# Nanobody substitutions against the bacterial addiction module toxin RelE

Target sequence: MINSPCYNWHSVDERPVRWMGSSLDDLKEFPREVMQSMGHALDDAQRGGKSHHAKPLVGFGGAGVLEVVENHDGDTYRAVYTVKFEEAIYVLHAFQKKSRSGIKTSQGDLQKIERRLREARELHEEWRKHQDERG

Starting nanobody (VHH) sequence, numbered sequentially like the target: EVQLVESGGGLVQPGGSLRLSCAASGGTVILAYMGWFRQAPGKEREFVAAIKLISGRTAYADSVKGRFTISADNSKNTAYLQMNSLKPEDTAVYYCAKRVMGAPADWGQGTLVTVSS

The two are predicted to dock like this:
Amino acid sequence: MINSPCYNWHSVDERPVRWMGSSLDDLKEFPREVMQSMGHALDDAQRGGKSHHAKPLVGFGGAGVLEVVENHDGDTYRAVYTVKFEEAIYVLHAFQKKSRSGIKTSQGDLQKIERRLREARELHEEWRKHQDERG
Amino acid sequence: EVQLVESGGGLVQPGGSLRLSCAASGGTVILAYMGWFRQAPGKEREFVAAIKLISGRTAYADSVKGRFTISADNSKNTAYLQMNSLKPEDTAVYYCAKRVMGAPADWGQGTLVTVSS
């Protein structure tokens, strides 16, 4: 789908965000405080910075994938996004883990992250092919 | 679904001031922008001003910089456009818009501002 809003919103000095799959809708379901914390982390990433709460995702650190973890009312919320692609911040997955022994990322969540990272790489490579024409 | 309602338009003399409001129903402040665009008769819709809600960072078209100020009250999900030193060329229908980065914008119906003697 081509994005029809071609107006420049004059948001200088920041990379746009691209929401993979249902990640935006999933993030919108988080408690207000969690959404705000994650919004600030993404805002920092858009401007080339790094939130103090962002850490390399285990097993994906070389791919430039960060994770922000926020605890709220006994539940854990996570947002996973890329920082090495110069054209955009790709938000790969946002999800909640309820309190329980072992708060590790589930196999289903890991599969979504891996799939959406592949999709982001494909979008990045398509962007690179056209970079010289815009250059 | 986000609905946007503009208010505050009207007739004002050159050099005068107006304050536009845009109340949004629903939506999030996460990575969201609210902005104002305008369209004069026979012309294309043009950018006026925008504010990123989470950070408060603003941007302005050159033609209004120094005269217009955008602000927001996130607790009311409302953006404001203070328009000072109005000129006849500011006459237009002013549209509020809201969008999350990477998503399509939602638009209001517009409010008419007429700057004339």

All structures and binding outcomes are computational predictions, and none has been measured.

## 1. A59T

In comparison to the running best, here the starting design, the binder carrying A59T shows essentially no change in predicted affinity. This CDR2 alanine only grazes the target's H10, and threonine adds a similarly faint contact with S11. The position appears too peripheral for the added hydroxyl to matter, and alanine stays.

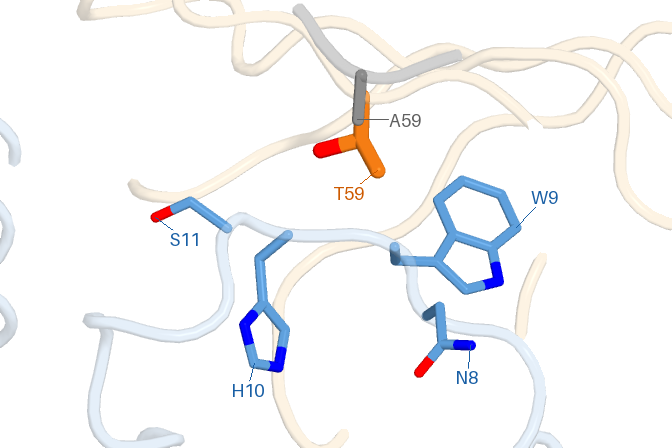
A59T near the target's H10 and S11, with the old side chain in gray, the new one in orange and target residues in blue. Throughout, dashed lines are the polar contacts of just the one model drawn; the text follows the consensus of the predictions, so the two can differ.

## 2. Y33T and V100T

With Y33T and V100T, the modelled interaction is reinforced. In CDR1, threonine keeps the tyrosine's contact with the target's W9 but hydrogen-bonds to D13 instead of E14. In CDR3, threonine rests against the target's L24, as the similarly shaped valine does. The binder's R99 also gains a salt bridge to D13, perhaps using room vacated by the tyrosine. Neither substitution can be credited alone, and both enter the running best.

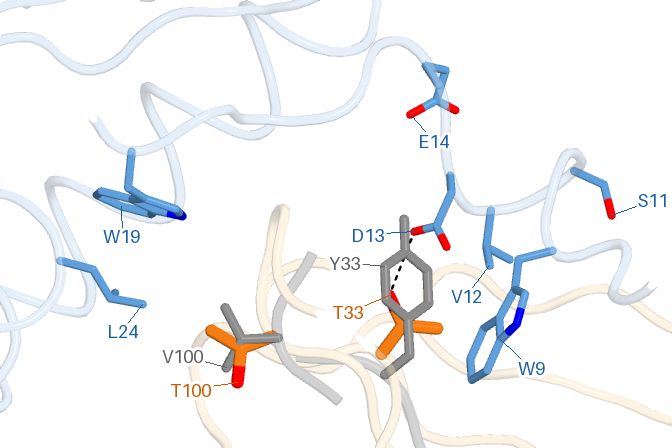
Y33T and V100T with the target's W9, D13, E14 and L24.

## 3. L31F and G35T

For the variant combining L31F and G35T in CDR1, the predicted strength of binding shrinks. Phenylalanine extends the leucine's contact with the target's M35 to L27 and G39, while threonine, like glycine, only brushes W9. However, the binder's A97 and R99 lose W9, and its T33 loses the hydrogen bond to D13. Added bulk at either position may unsettle these contacts, and the pair is discarded.

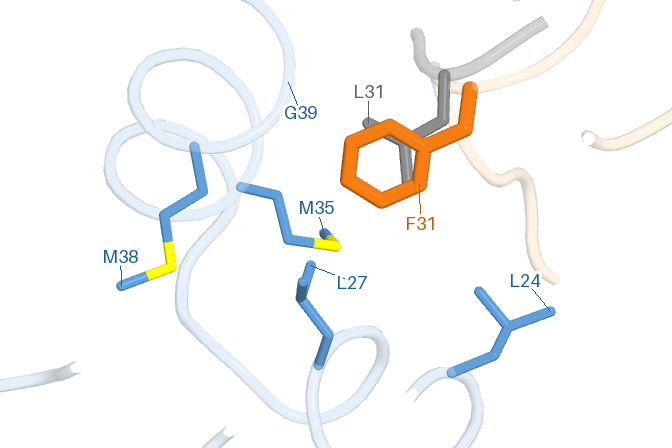
L31F beside the target's L27, M35 and G39.

## 4. K52E

The K52E variant is predicted to bind the target far worse. The CDR2 lysine forms a salt bridge with D43 and a hydrogen bond with Q46, both on a target helix, whereas the variant has no reliable binding arrangement. Glutamate would bring a negative charge toward an aspartate, probably replacing attraction with repulsion. Lysine is retained.

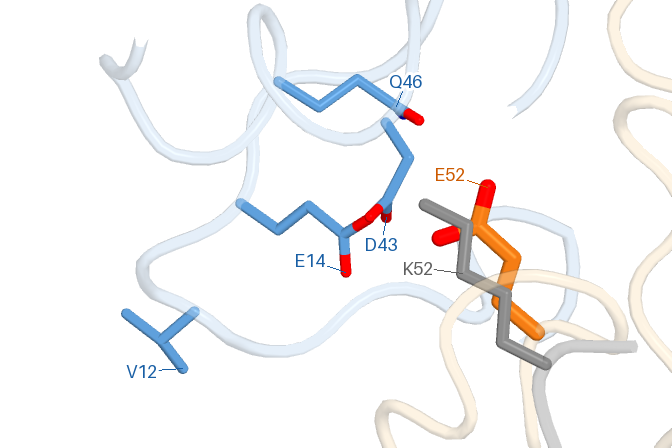
K52E with the target's E14, D43 and Q46.

## 5. G35R and R57I

Put simply, G35R and R57I make the binder hold the target less tightly in the model. The CDR2 arginine at 57 forms salt bridges with the target's E14 and D43, despite the like charge of the target's R47 nearby. Isoleucine makes no lasting contact. The new CDR1 arginine reaches W9, but the binder shifts, and its F37 and A97 leave that ring. Lost charge pairing and crowding at W9 are both plausible causes, and neither substitution is kept.

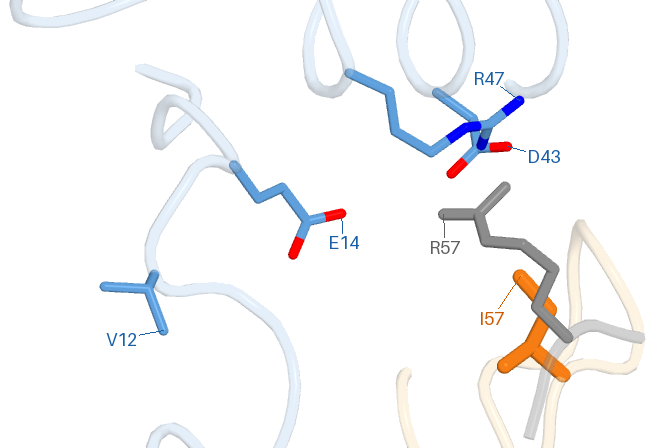
R57I with the target's V12, E14, D43 and R47.

## 6. I54L

Compared with the running best, the binder carrying I54L shows a large loss of predicted affinity. The CDR2 isoleucine lies along a target helix, against Q36, G39, H40 and D43, and with leucine the complex cannot be placed with confidence. The two residues are isomers, so shape is the likely issue: branching further from the backbone may fit this surface poorly. Isoleucine remains.

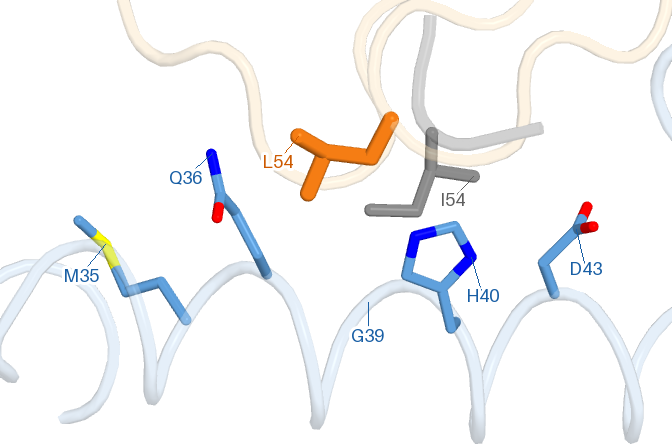
I54L against the target's Q36, G39, H40 and D43.

## 7. A97D

With A97D, the computed strength of the interaction is largely undisturbed. The CDR3 alanine touches the target's W9, while aspartate finds no stable partner. The binder repositions, its T33 and F37 leaving W9 as A59 reaches it, and its F37 and W107 meet the target's P5. These gains may offset the losses, and the running best is unchanged.

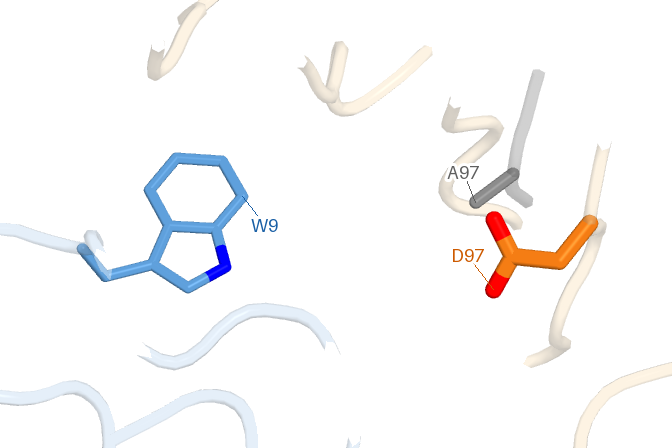
A97D beside the target's W9.

## 8. A97Y and R99E

For the variant with A97Y and R99E, both in CDR3, predicted binding weakens. Tyrosine, though larger than alanine, only skims the target's W9. Glutamate keeps neither the arginine's contact with W9 nor its salt bridge to D13, and the binder shifts. A bulky ring at 97 or an acid near the target's D13 could be responsible, and both are dropped.

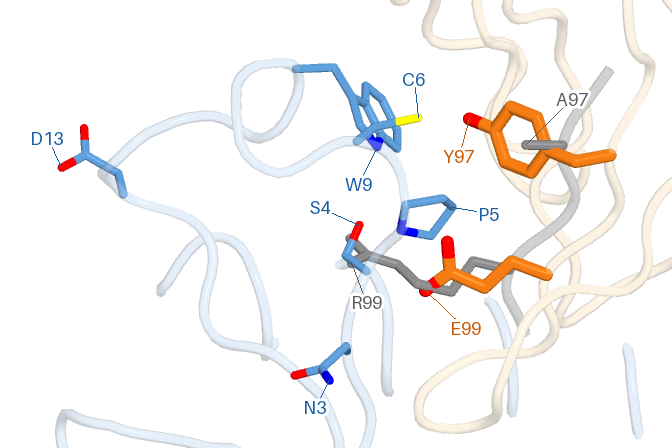
R99E and A97Y with the target's W9 and D13.

## 9. R99F

The R99F variant is expected to bind the target worse. Phenylalanine preserves the arginine's contact with the target's W9 but cannot pair with D13. The binder also moves, taking its F37 and A97 off W9 and breaking the hydrogen bond from T33 to D13. A rigid ring may be hard to accommodate among the side chains surrounding W9, and it is not adopted.

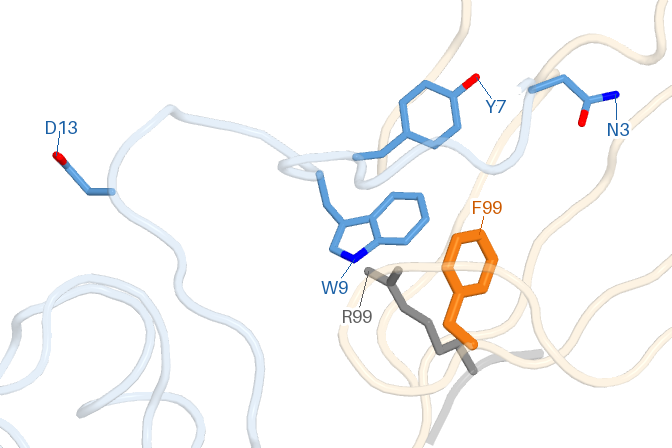
R99F near the target's Y7, W9 and D13.

## 10. A103G and A105P

In short, A103G and A105P leave the modelled grip on the target about as before. Neither alanine nor glycine at 103 makes a persistent contact, and proline at 105 gives up only a marginal one with the target's W9. Glycine loosens a backbone and proline restricts it, but this part of CDR3 seems to tolerate the combination. Both alanines stay.

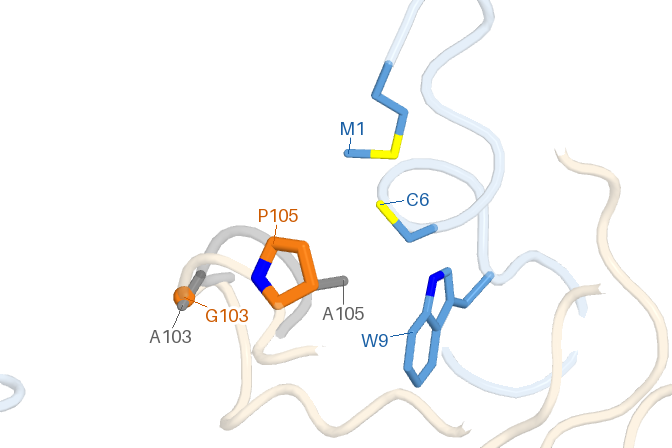
A105P and A103G with the target's M1, C6 and W9.

## 11. K52A and A105W

Relative to the running best, the binder carrying K52A and A105W shows a loss of predicted affinity. Alanine cannot reproduce the lysine's bonds to the target's D43 and Q46, although the binder's S55 now hydrogen-bonds to D43. The CDR3 tryptophan only brushes the target's Y7, and the binder's T33 and A50 lose W9. The result agrees with a need for lysine at 52, though the tryptophan may contribute. Neither is kept.

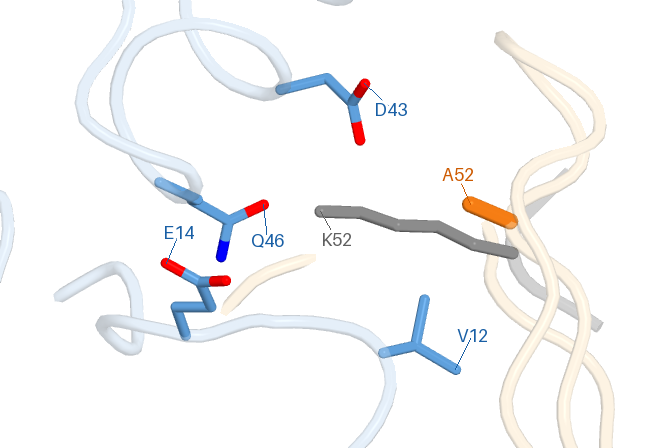
K52A with the target's V12, E14, D43 and Q46.

## 12. L31S and P104A

Under L31S and P104A, the predicted interaction is severely undermined, and no dependable complex emerges. The CDR1 leucine lies against the target's M35, a nonpolar contact that a small, polar serine is unlikely to replace. The CDR3 proline has no steady partner but may hold its loop in shape. Either loss could matter, and both original residues remain.

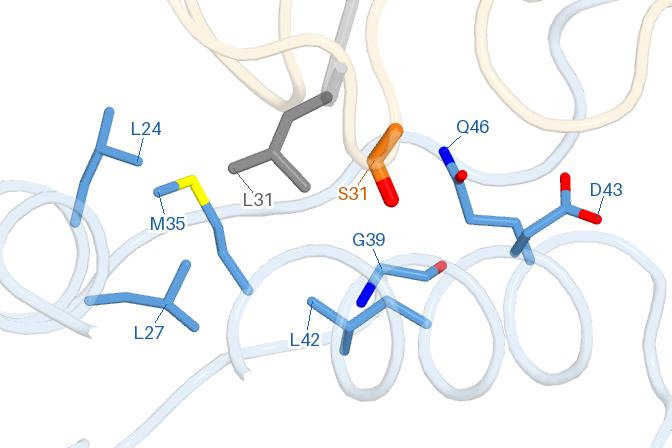
L31S, with the variant laid onto the earlier design's pose, near the target's L24, L27, M35 and G39.

## 13. K52L and M101I

For the variant with K52L and M101I, the computed strength of binding falls sharply, leaving no trustworthy model of the complex. Leucine removes the charge facing the target's D43. The CDR3 methionine reaches the target's V17, G39, L42 and D43 while its backbone bonds to W19, and a shorter, branched isoleucine may not span this space between strand and helix. The effects cannot be separated, and the pair is rejected.

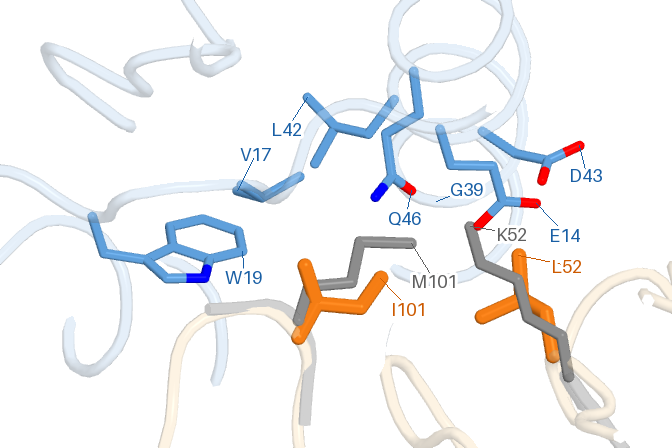
M101I and K52L with the target's V17, W19, L42, D43 and Q46.

## 14. R99A

The R99A variant is predicted to bind the target better. Alanine gives up the salt bridge to the target's D13 but still touches W9. The binder's T100 now lies against W19 and takes over from M101 the backbone hydrogen bond to it, while M101 pairs backbone to backbone with the target's V17. Since phenylalanine fares worse here, small size probably helps, letting CDR3 settle against the target's strand. R99A joins the running best.

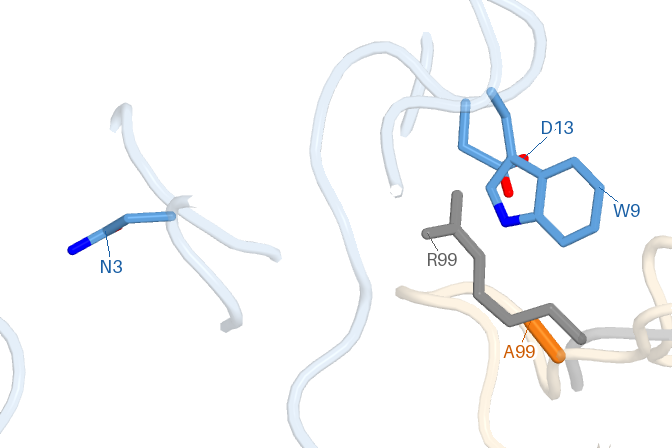
R99A with the target's N3, W9 and D13.

## 15. T33H and I54V

Put simply, T33H and I54V loosen the binder's predicted hold. Histidine touches and hydrogen-bonds to the target's W9 but lacks the threonine's bond to D13. Valine, one carbon shorter than isoleucine, loses the target's Q36 while gaining a backbone hydrogen bond to H40. The binder's T100 also lets go of W19. The new bonds apparently do not repay these losses, and neither substitution is carried forward.

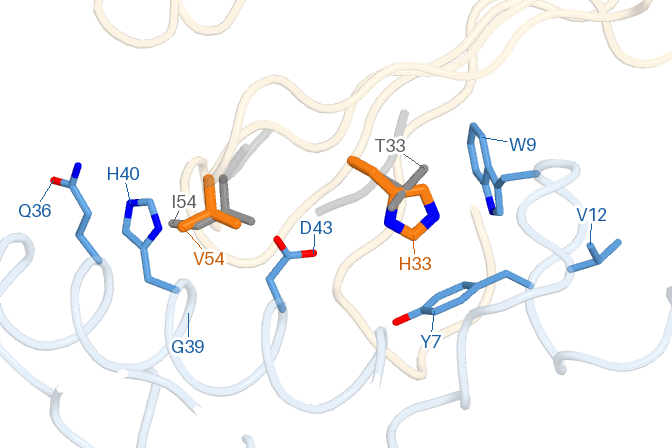
I54V and T33H with the target's W9, Q36, G39, H40 and D43.

## 16. L31W

In comparison to the running best, the binder carrying L31W shows a large drop in predicted affinity. Leucine now only lightly touches the target's W19, L24, L27, M35 and G39, whereas tryptophan presses against all of them and hydrogen-bonds to the M35 backbone. Yet the binder's T100 loses both W19 and L24. The large ring probably displaces CDR3, so more contact at one position need not improve the whole interface. Leucine stays.

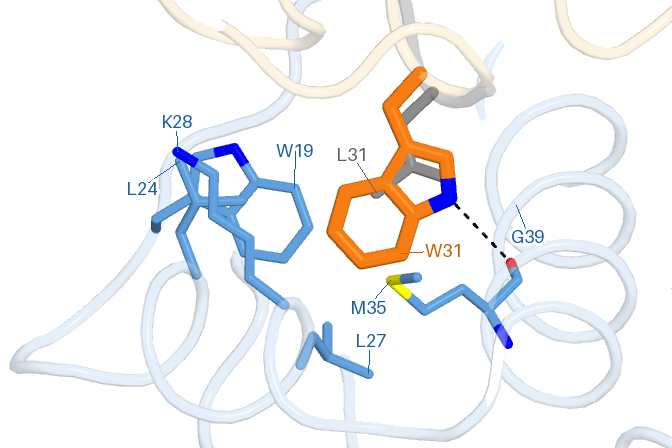
L31W among the target's W19, L24, L27, M35 and G39.

## 17. L53V and A103Q

With L53V and A103Q, the modelled interaction is strengthened. Neither leucine nor valine at 53, in CDR2, holds a steady contact. In CDR3, alanine only grazes the target's W9, while the longer glutamine reaches L24. The binder shifts, its framework N74 gains a backbone hydrogen bond with the target's R32, and the bond to W19 returns from T100 to M101. The new contacts may explain the gain, although an indirect effect of valine cannot be excluded. Both substitutions are kept.

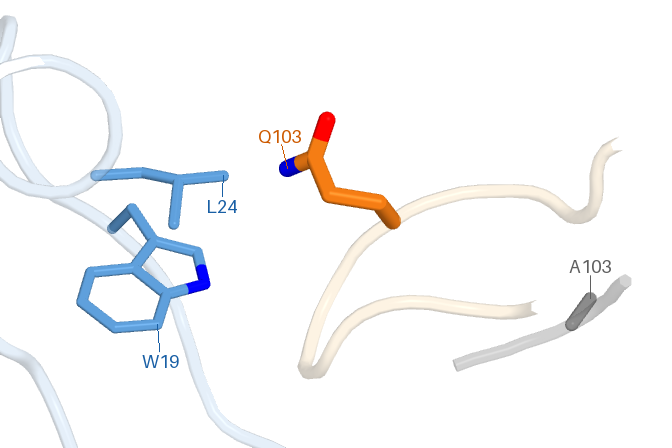
A103Q, with the old binder laid onto the new pose, near the target's W19 and L24.

## What the target asks of a binder

The best design carries Y33T, L53V, R99A, V100T and A103Q. Its interface is modelled with confidence, and it is predicted to bind far better than the start.

Final sequence: EVQLVESGGGLVQPGGSLRLSCAASGGTVILATMGWFRQAPGKEREFVAAIKVISGRTAYADSVKGRFTISADNSKNTAYLQMNSLKPEDTAVYYCAKATMGQPADWGQGTLVTVSS

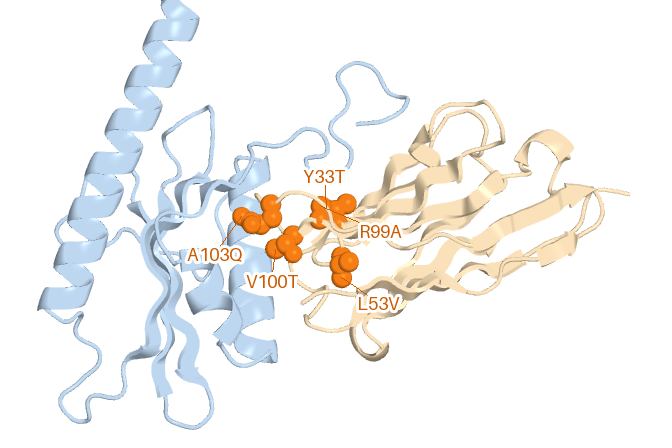
The whole final complex, with the target in pale blue, the binder in pale orange and side chains that differ from the start as orange spheres.

The predictions favor positive charge in CDR2, where K52 and R57 pair with the target's E14 and D43, and K52 also bonds to Q46. The evidence is firmest for the lysine. Against the target's helices, they favor closely fitting aliphatic side chains: isoleucine at 54, along Q36 to D43, and leucine at 31, beside M35.

Around the target's W9, the favored arrangement combines the binder's framework rings F37 and F47 with small residues at 33, 50, 97 and 99. In CDR3, the flexible M101 covers the target's V17 and L42 and bonds through its backbone to W19, while T100 and Q103 meet L24.

The predictions argue against an acid at 52, leucine at 54, tryptophan at 31 and phenylalanine at 99. Less certainly, because the substitutions come in pairs, they disfavor removing the charge at 52 or 57, serine or phenylalanine at 31, enlarging G35 and replacing M101 with isoleucine.